# Designing a minibinder for a barstar domain-containing protein

The target is a barstar (barnase inhibitor) domain-containing protein from Granulicatella sp. WM01.

Target sequence: MSSIKNEMIHITKNELKEKLIHINKENTTIVELDGRNIQDKFSYIDEMREKFKLQDSHRYRDMSIEGVETINWDAFDDRMTELSGFPDDMGFVLIIYHFYEFLKDDLENKQRILRIFNNTLYFWEEEVLTVAVEWKTKAFNIYLVD

Starting binder sequence: MNNIRRFFDFYRANPDDSDGLSDMILDYLASQGLDSLERRQLRHIMKSLIRFAARAPDPDALADRLSAMSNEELVAYHQRIKARRAA

Computed backbone of the complex, before any changes:
């Protein structure tokens, strides 16, 4: 018997097919993003909010001192450690197709998002048992596809 | 004195607004100069303790007791609750 081990890996389409064979789709939410359609941080947040059923709040988008719209990454990171829109799911799979194109002109935010993903994976595989009472680990696997 | 009494009152008035509670807690923790990892962990701990207190025999008394604790005391109290439930 082994504990859950969540992964974020960069794979081919054929390798993705092999990973998905073992997924129980009745209790696992699969979210698919097309990197060709995600060109900036705002389109990323909009896609993730919709597909992960993150309750909309002005907290994901904020205003700087200069009045320029920004992203509240702390609120986004927090919502990924709750996922209240999926109370009965045992696991999650996030697939980003065309990962080379995903935020290709915004590498700073691309790297920030990957760090948030790593935090999300760790939370659901281990940290949740430390910081939440009676919560359980969940599978959360991320496949970056090219 | 921490803001847990305010968060507890919000929770009792708005039990279905889980994200609103999280936002209030995160705003508070950000004002304390904590890093993002500390904020995430304490946010979960505080929210868990607030829900626990709401189900206690005397919820207002427990909420007042929690509001007098330091962050370190809240973490220790949370660990004791987890240990009792694991037993």
């Amino acid at each position: 018997m082994s504990s859950i081990k969540n992964e974020m890996i960069h794979i081919t389409k054929n390798e993705l097919k092999e990973k998905l064979i073992h997924i129980n789709k009745e209790n696992t939410t699969i979210v698919e993003l097309d990197g060709r359609n995600i060109q900036d941080k705002f389109s990323y947040i909009d896609e993730m909010r919709e597909k992960f059923k993150l309750q909309d709040s002005h907290r994901y988008r904020d205003m700087s001192i200069e009045g320029v719209e920004t992203i509240n990454w702390d609120a986004f990171d927090d919502r990924m450690t709750e996922l209240s829109g999926f109370p009965d799911d045992m696991g999650f799979v996030l697939i980003i197709y065309h990962f080379y194109e995903f935020l290709k002109d915004d590498l700073e935010n691309k790297q920030r998002i990957l760090r948030i993903f790593n935090n999300t994976l760790y939370f659901w595989e281990e940290e949740v048992l430390t910081v939440a009472v009676e919560w359980k680990t969940k599978a959360f696997n991320i496949y970056l596809v090219d | 004195m921490n803001n847990i009494r305010r968060f507890f009152d919000f929770y009792r008035a708005n039990p279905d607004d889980s994200d609103g509670l999280s936002d209030m807690i995160l705003d508070y923790l950000a004002s304390q100069g904590l890093d993002s990892l500390e904020r995430r962990q304490l946010r979960h701990i505080m929210k868990s303790l607030i829900r626990f207190a709401a189900r206690a025999p005397d919820p207002d008394a427990l909420a007042d007791r929690l509001s007098a604790m330091s962050n370190e005391e809240l973490v220790a109290y949370h660990q004791r609750i987890k240990a009792r439930r694991a037993a």

All structures and binding outcomes here are computed predictions, not measurements.

## 1. L26S

The binder's Leu26, in helix 2, rests against the target's Asp78. Does predicted binding survive L26S intact?

No, it weakens sharply. The variant cannot be placed reliably on the target, so its contacts are unknown. Serine is probably too small and polar to replace leucine's packing.

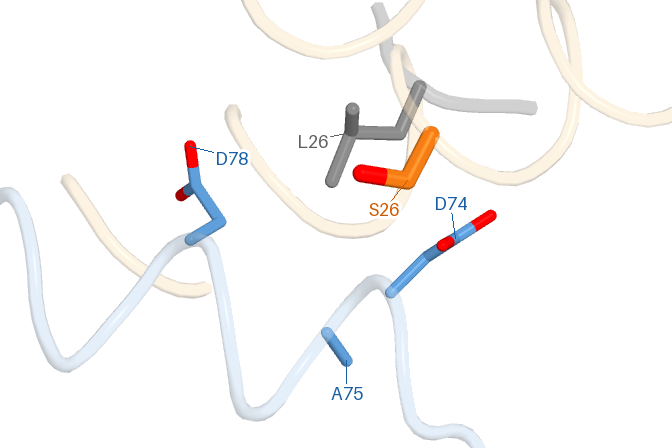
L26S near target Asp74, Ala75 and Asp78, with the old side chain gray, the new one orange and target residues blue. Only one of the repeated predictions is pictured each time, with dashes for its possible hydrogen bonds; a bond that most other predictions lack is treated as absent in the text.

## 2. S22Y

Ser22, in binder helix 2, grazes the target's Asp78, Arg79 and Glu82. Suppose S22Y were introduced. What would happen to predicted binding?

It would probably weaken a great deal. No dependable bound arrangement emerges. A tyrosine ring may need more room than this site offers.

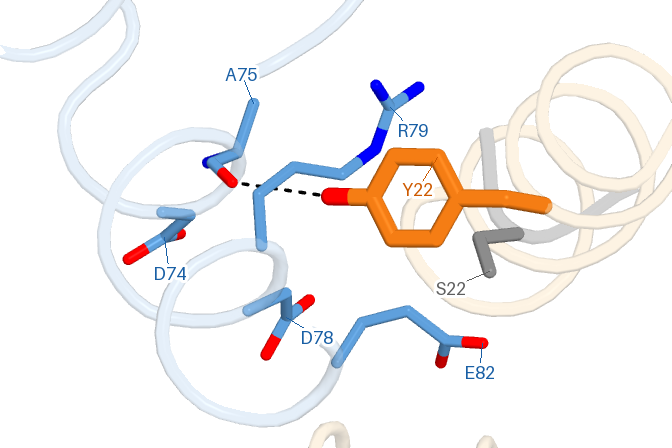
S22Y near target Asp78, Arg79 and Glu82.

## 3. L26H

Does L26H, replacing the binder leucine that lies against target Asp78, weaken or strengthen the modelled association?

It weakens it greatly, again leaving the binding geometry uncertain. With both serine and histidine faring badly, the site seems to need leucine's shape and nonpolar surface. The starting design remains the best design so far.

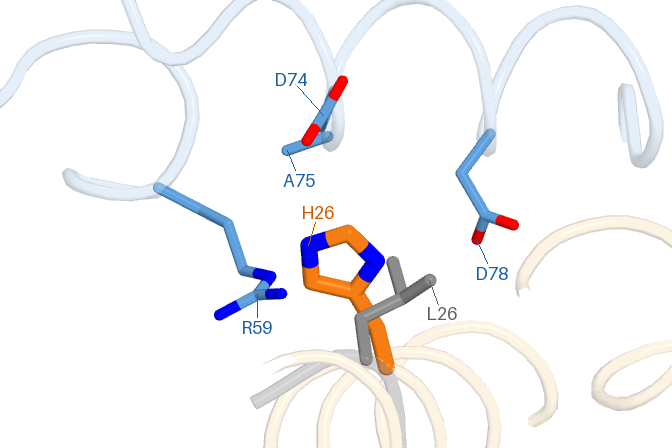
L26H near target Arg59, Asp74, Ala75 and Asp78.

## 4. H78S

The binder's His78, in helix 5, lies against the target's Val131 and Val133. Consider H78S. Does it raise, lower or preserve predicted binding?

It roughly preserves it, and the mutation is not kept. Ser78 only brushes target Val133, but hydrogen bonds appear from binder Ser22 to target Asp78 and from binder Lys82 to the backbone of target Ala132. These may compensate, or histidine may contribute little to begin with.

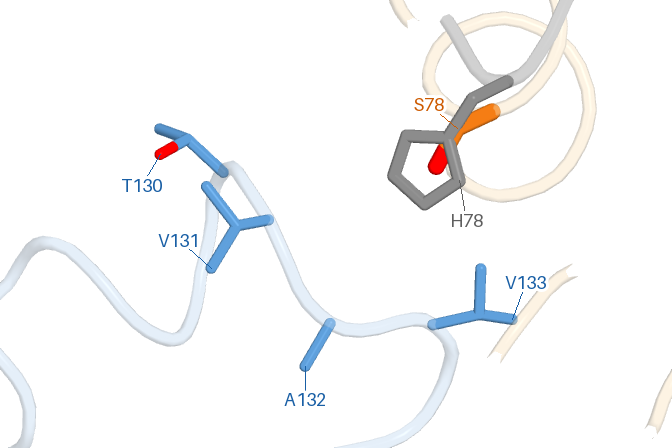
H78S near target Thr130, Val131, Ala132 and Val133.

## 5. H78F

H78F puts a different ring where the binder's histidine meets target Val131 and Val133. Is it predicted to be a gain-of-affinity mutation?

Yes, predicted affinity improves. Phe78 contacts both valines and also target Ala132. Binder Arg85 gains contact with target Val133, while binder Arg51 loses its salt bridge to target Glu82. A nonpolar ring probably suits this hydrophobic patch better than histidine does. This variant becomes the best design so far.

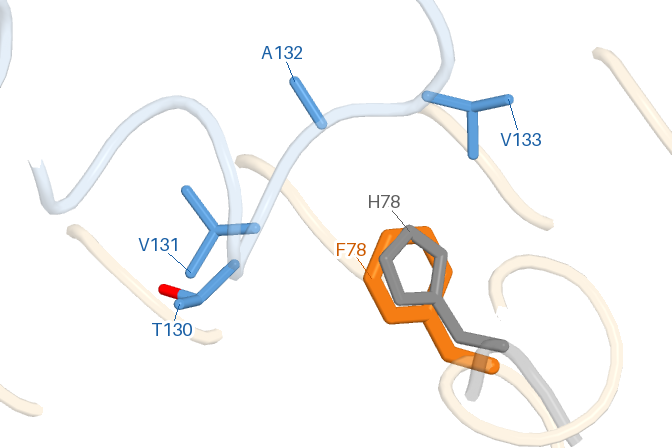
H78F near target Thr130, Val131, Ala132 and Val133.

## 6. D23E

Asp23, in binder helix 2, now forms a salt bridge with target Arg79 and sits near the like-charged target Asp56. Rate D23E for predicted binding: helps, hurts or neutral?

It hurts, so Asp23 stays. Glu23 keeps the bridge to Arg79 and also touches and pairs with target Arg59. These contacts look favorable and do not explain the loss.

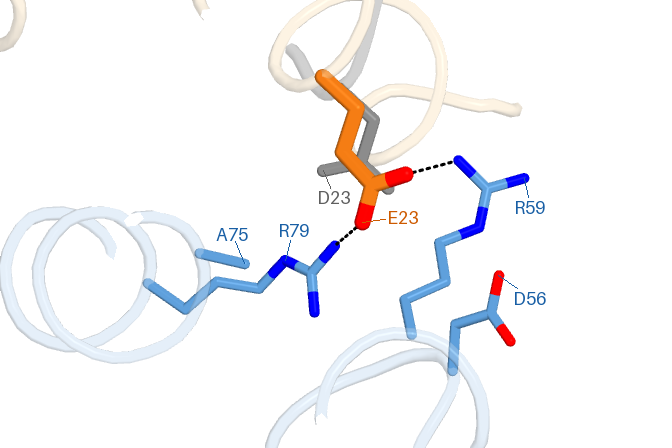
D23E near target Asp56, Arg59 and Arg79.

## 7. I45R

Ile45, in binder helix 3, sits against the target's Val131. Does modelled binding survive I45R intact?

Yes, and it improves. Arg45 retains the Val131 contact, and binder Lys82 gains a hydrogen bond to the backbone of target Ala132. Arginine's hydrocarbon stem can cover a valine, and its positive tip may suit this acidic target, although it forms no salt bridge with it. The best design so far now carries H78F and I45R.

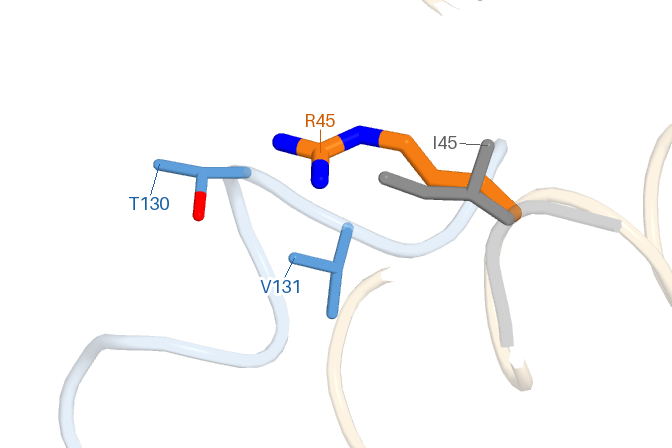
I45R near target Thr130 and Val131.

## 8. K47Q

Lys47, in binder helix 3, makes a salt bridge with the target's Glu82. Suppose K47Q were introduced. What would happen to predicted binding?

It would probably weaken. The neutral Gln47 hardly reaches Glu82. Binder Arg51 pairs with that glutamate instead, amid other small shifts, but this apparently does not make up for the missing lysine charge. Lys47 stays.

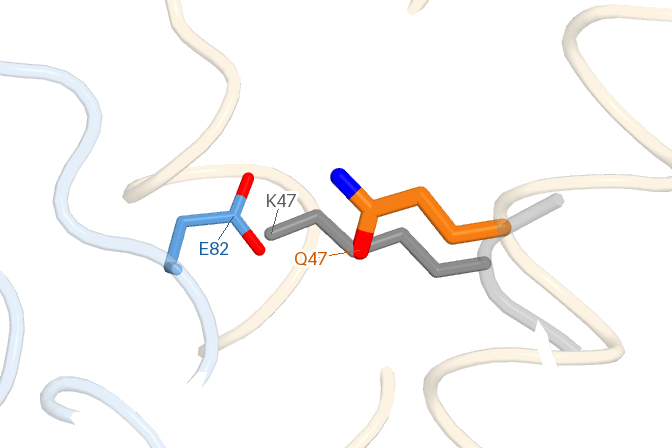
K47Q near target Glu82.

## 9. S22Q

The binder's Ser22 now makes only glancing contact with target Asp78 and Arg79. Does S22Q weaken or strengthen the computed association?

It weakens it greatly and is discarded. Gln22 presses against target Asp78. Binder Ser18 and Arg51 gain interactions with target Glu82, but binder Arg43 loses its bridge to that residue, and binder Gln41 loses its packing against target Glu127. As with tyrosine, extra bulk may disturb how the binder sits.

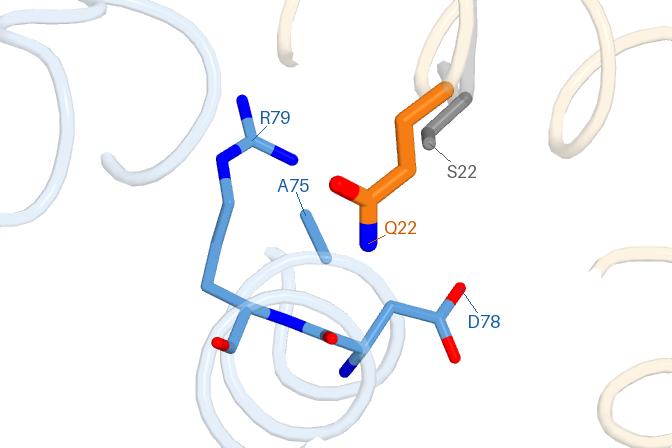
S22Q near target Ala75, Asp78 and Arg79.

## 10. R85H

Arg85, in binder helix 5, touches target Val133 and forms a salt bridge with target Glu134. Consider R85H. Does it raise, lower or preserve predicted binding?

It preserves it, more or less, and is not adopted. His85 lies against both residues without the salt bridge, suggesting that this charge pair contributes little.

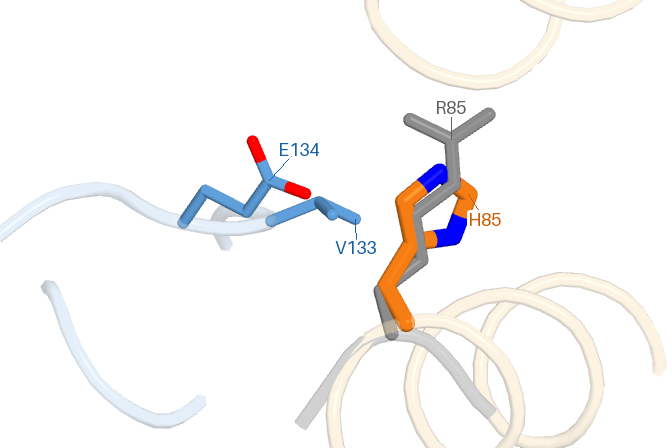
R85H near target Val133 and Glu134.

## 11. S18D

Ser18, in binder helix 2, lightly touches the target's Glu82. Is S18D predicted to be a gain-of-affinity mutation?

No, it reduces predicted affinity. Asp18 brings a negative charge close to Glu82, and repulsion is the likely cost. Ser18 stays.

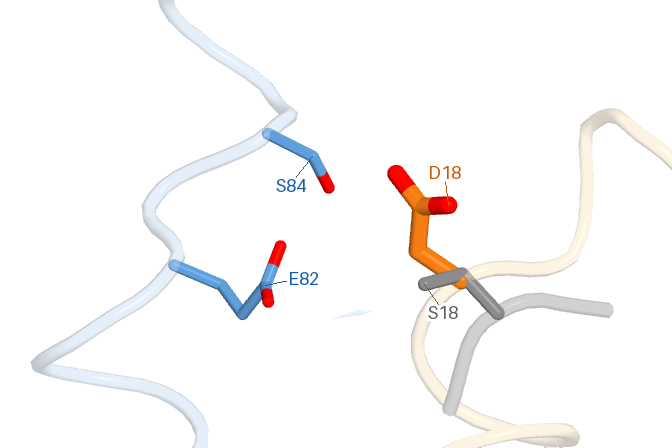
S18D near target Glu82 and Ser84.

## 12. F78Y

The binder's Phe78 covers target Val131, Ala132 and Val133. Rate F78Y for predicted binding: helps, hurts or neutral?

It hurts badly, so Phe78 stays. Tyr78 still meets both valines and hydrogen-bonds to the target backbone at Thr130, Val131 and Ala132. However, binder Lys82 loses its own bond to Ala132, and binder Asp19 comes near the like-charged target Asp78. The hydroxyl may compete with Lys82 and shift the fit, and its new bonds may not repay the cost of shedding water.

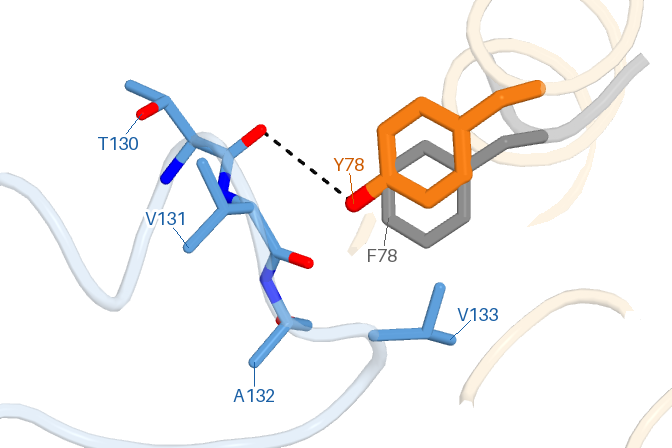
F78Y near target Thr130, Val131, Ala132 and Val133.

## 13. S22I

S22I places a branched, nonpolar side chain where the binder's serine skims target Asp78 and Arg79. Does predicted binding survive intact?

No, it weakens sharply, and Ser22 stays. Ile22 settles against target Asp78, while binder Leu26 moves off that residue toward target Asp74 and Ala75. Binder Gln41 also loses its hold on target Glu127. Aromatic, polar and aliphatic replacements have all fared badly here, pointing to size as the shared problem.

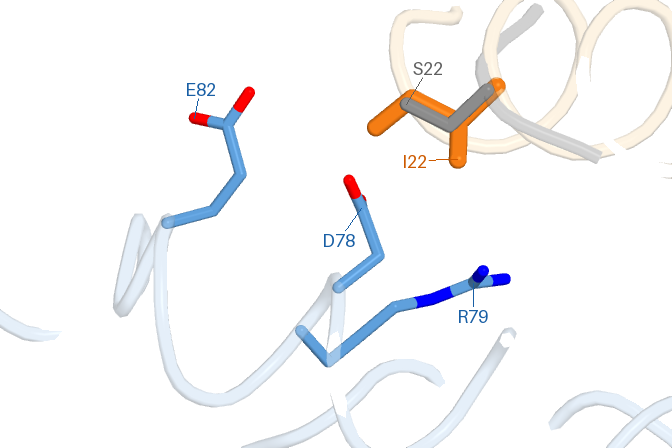
S22I near target Asp78, Arg79 and Glu82.

## 14. R45F

The binder's Arg45 lies along target Val131. Suppose R45F were introduced. What would happen to modelled binding?

It would probably weaken markedly, so Arg45 stays. Phe45 scarcely contacts Val131, and binder Lys82 loses its bond to the target's Ala132 backbone. New contacts elsewhere, including a bridge from binder Arg55 to target Glu134, do not rescue it. A rigid ring probably fits here less well than the aliphatic portions of isoleucine or arginine.

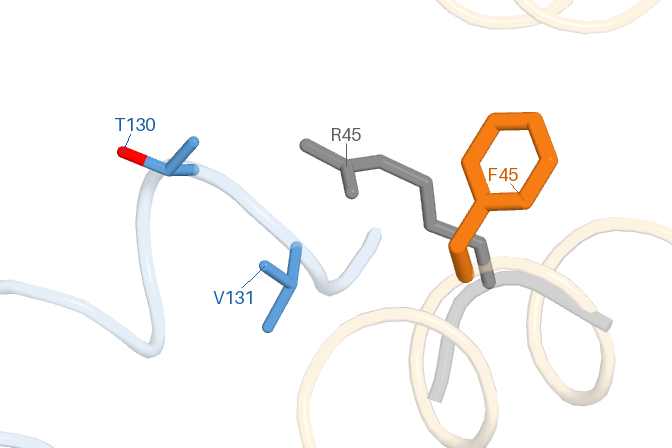
R45F near target Thr130 and Val131.

## 15. F78L

Does F78L, replacing the binder ring that spans target Val131, Ala132 and Val133, weaken or strengthen the predicted association?

It weakens it and is not kept. Leu78 reaches the valines but not Ala132, and binder Lys82 loses contact with target Thr130, although binder Ser48 gains contacts with target Ala132 and Val133. Being nonpolar seems insufficient: phenylalanine's broad face probably covers the patch better.

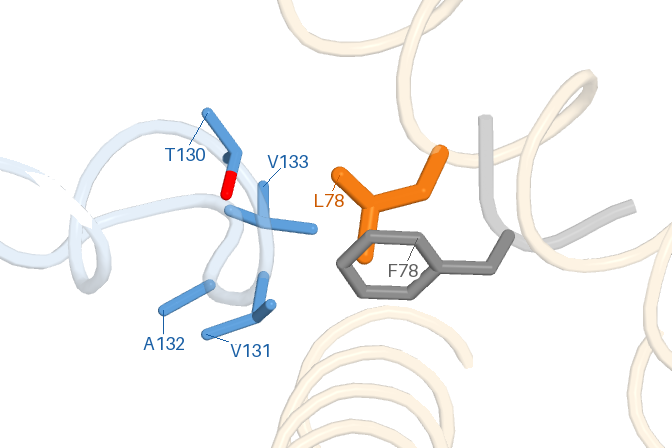
F78L near target Thr130, Val131, Ala132 and Val133.

## 16. A30R

Ala30, in binder helix 2, has no consistent contact with the target. Consider A30R. Does it raise, lower or preserve predicted binding?

It raises it. Arg30 forms a salt bridge with target Asp74, and its reach and charge probably explain the gain. Binder Asp19 also gains a backbone hydrogen bond with target Arg79, while binder Gln41 loses its hydrogen bond to target Glu127. A30R joins H78F and I45R in the best design so far.

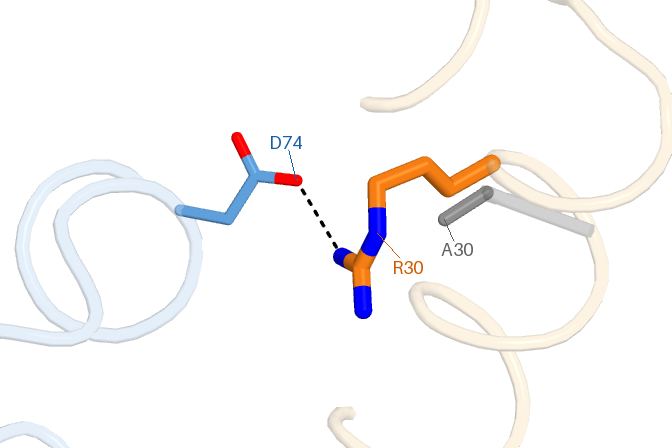
A30R near target Asp74.

## 17. N71Y

Asn71, in binder helix 5, makes no lasting contact with the target. Is N71Y predicted to be a gain-of-affinity mutation?

No, predicted affinity is essentially unchanged, and Asn71 stays. Tyr71 does not engage the target either, presumably because the position lies outside the interface.

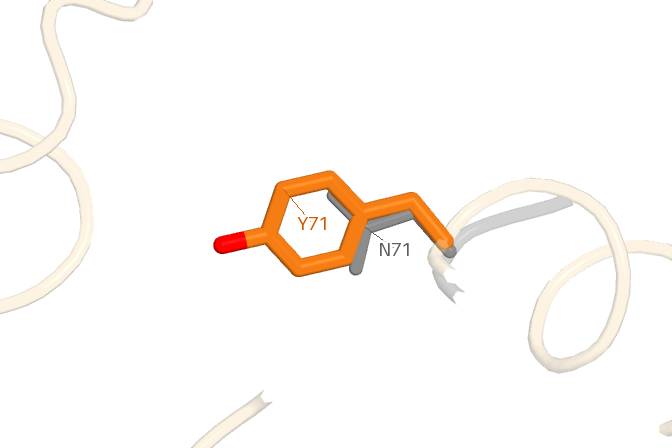
N71Y, with no target residue close enough to be drawn.

## 18. K82E

Lys82, in binder helix 5, touches target Thr130 and hydrogen-bonds to the backbone of target Leu129 and Ala132. Rate K82E for predicted binding: helps, hurts or neutral?

It hurts, so Lys82 stays. Glu82 of the binder only grazes target Leu129 and Val133. Lysine can donate hydrogen bonds to backbone carbonyls, whereas a charged glutamate cannot, which likely accounts for the loss.

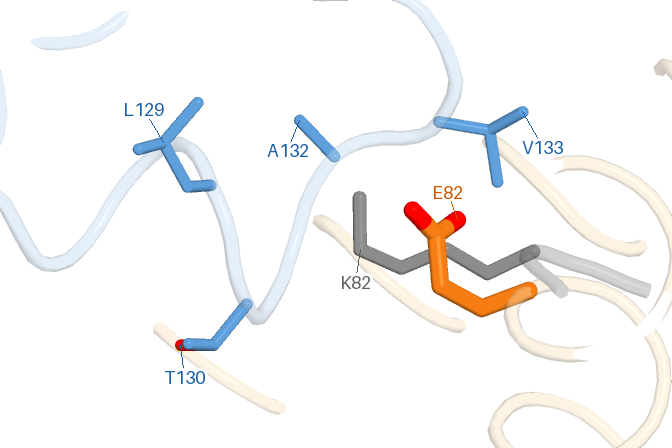
K82E near target Leu129, Thr130, Ala132 and Val133.

## What this target wants from a binder

The best design overall carries A30R, I45R and H78F, and is predicted to bind far better than the starting design, with a confidently modelled interface.

Final binder sequence: MNNIRRFFDFYRANPDDSDGLSDMILDYLRSQGLDSLERRQLRHRMKSLIRFAARAPDPDALADRLSAMSNEELVAYFQRIKARRAA

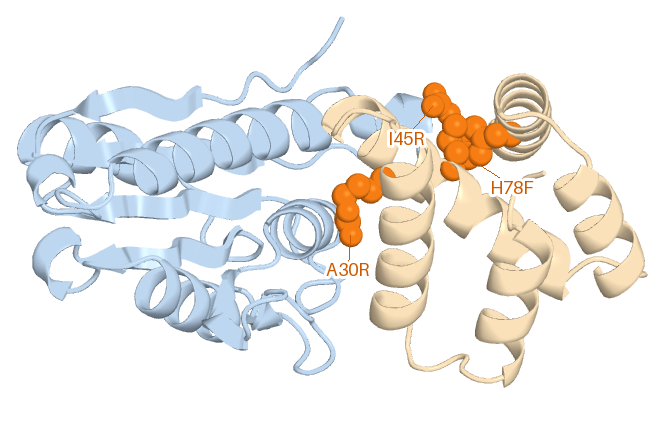
The whole final complex, with the target pale blue, the binder pale orange and side chains that differ from the start as orange spheres.

The predictions favor positive side chains facing the target's acidic residues. Binder Arg30 and Arg39 pair with target Asp74, Arg40 with target Asp77 and Glu127, Arg43 with target Asp78 and Glu82, and Lys47 with target Glu82. The target's Arg59 and Arg79 are met by binder Asp23, with Asp19 also engaging Arg79. Of these binder positions, only 23, 30 and 47 are tested directly.

At the target's hydrophobic patch from Val131 to Val133, the predictions favor phenylalanine at binder position 78 and arginine at 45, with Lys82 bonding to the neighboring target backbone. Binder His44, never mutated, nestles against target Thr81, Phe123, Val131 and Trp135. In helix 2, the favored residues are a small serine at 22 and leucine at 26. Binder positions 71 and 85 tolerate the changes tried.

The predictions argue against bulk at binder position 22, polar replacements at 26, negative charge at 18 or 82, a longer acid at 23, loss of charge at 47, phenylalanine at 45, and tyrosine or leucine in place of Phe78. Added contacts alone are a poor guide, since several variants gain hydrogen bonds or salt bridges and are still predicted to bind worse.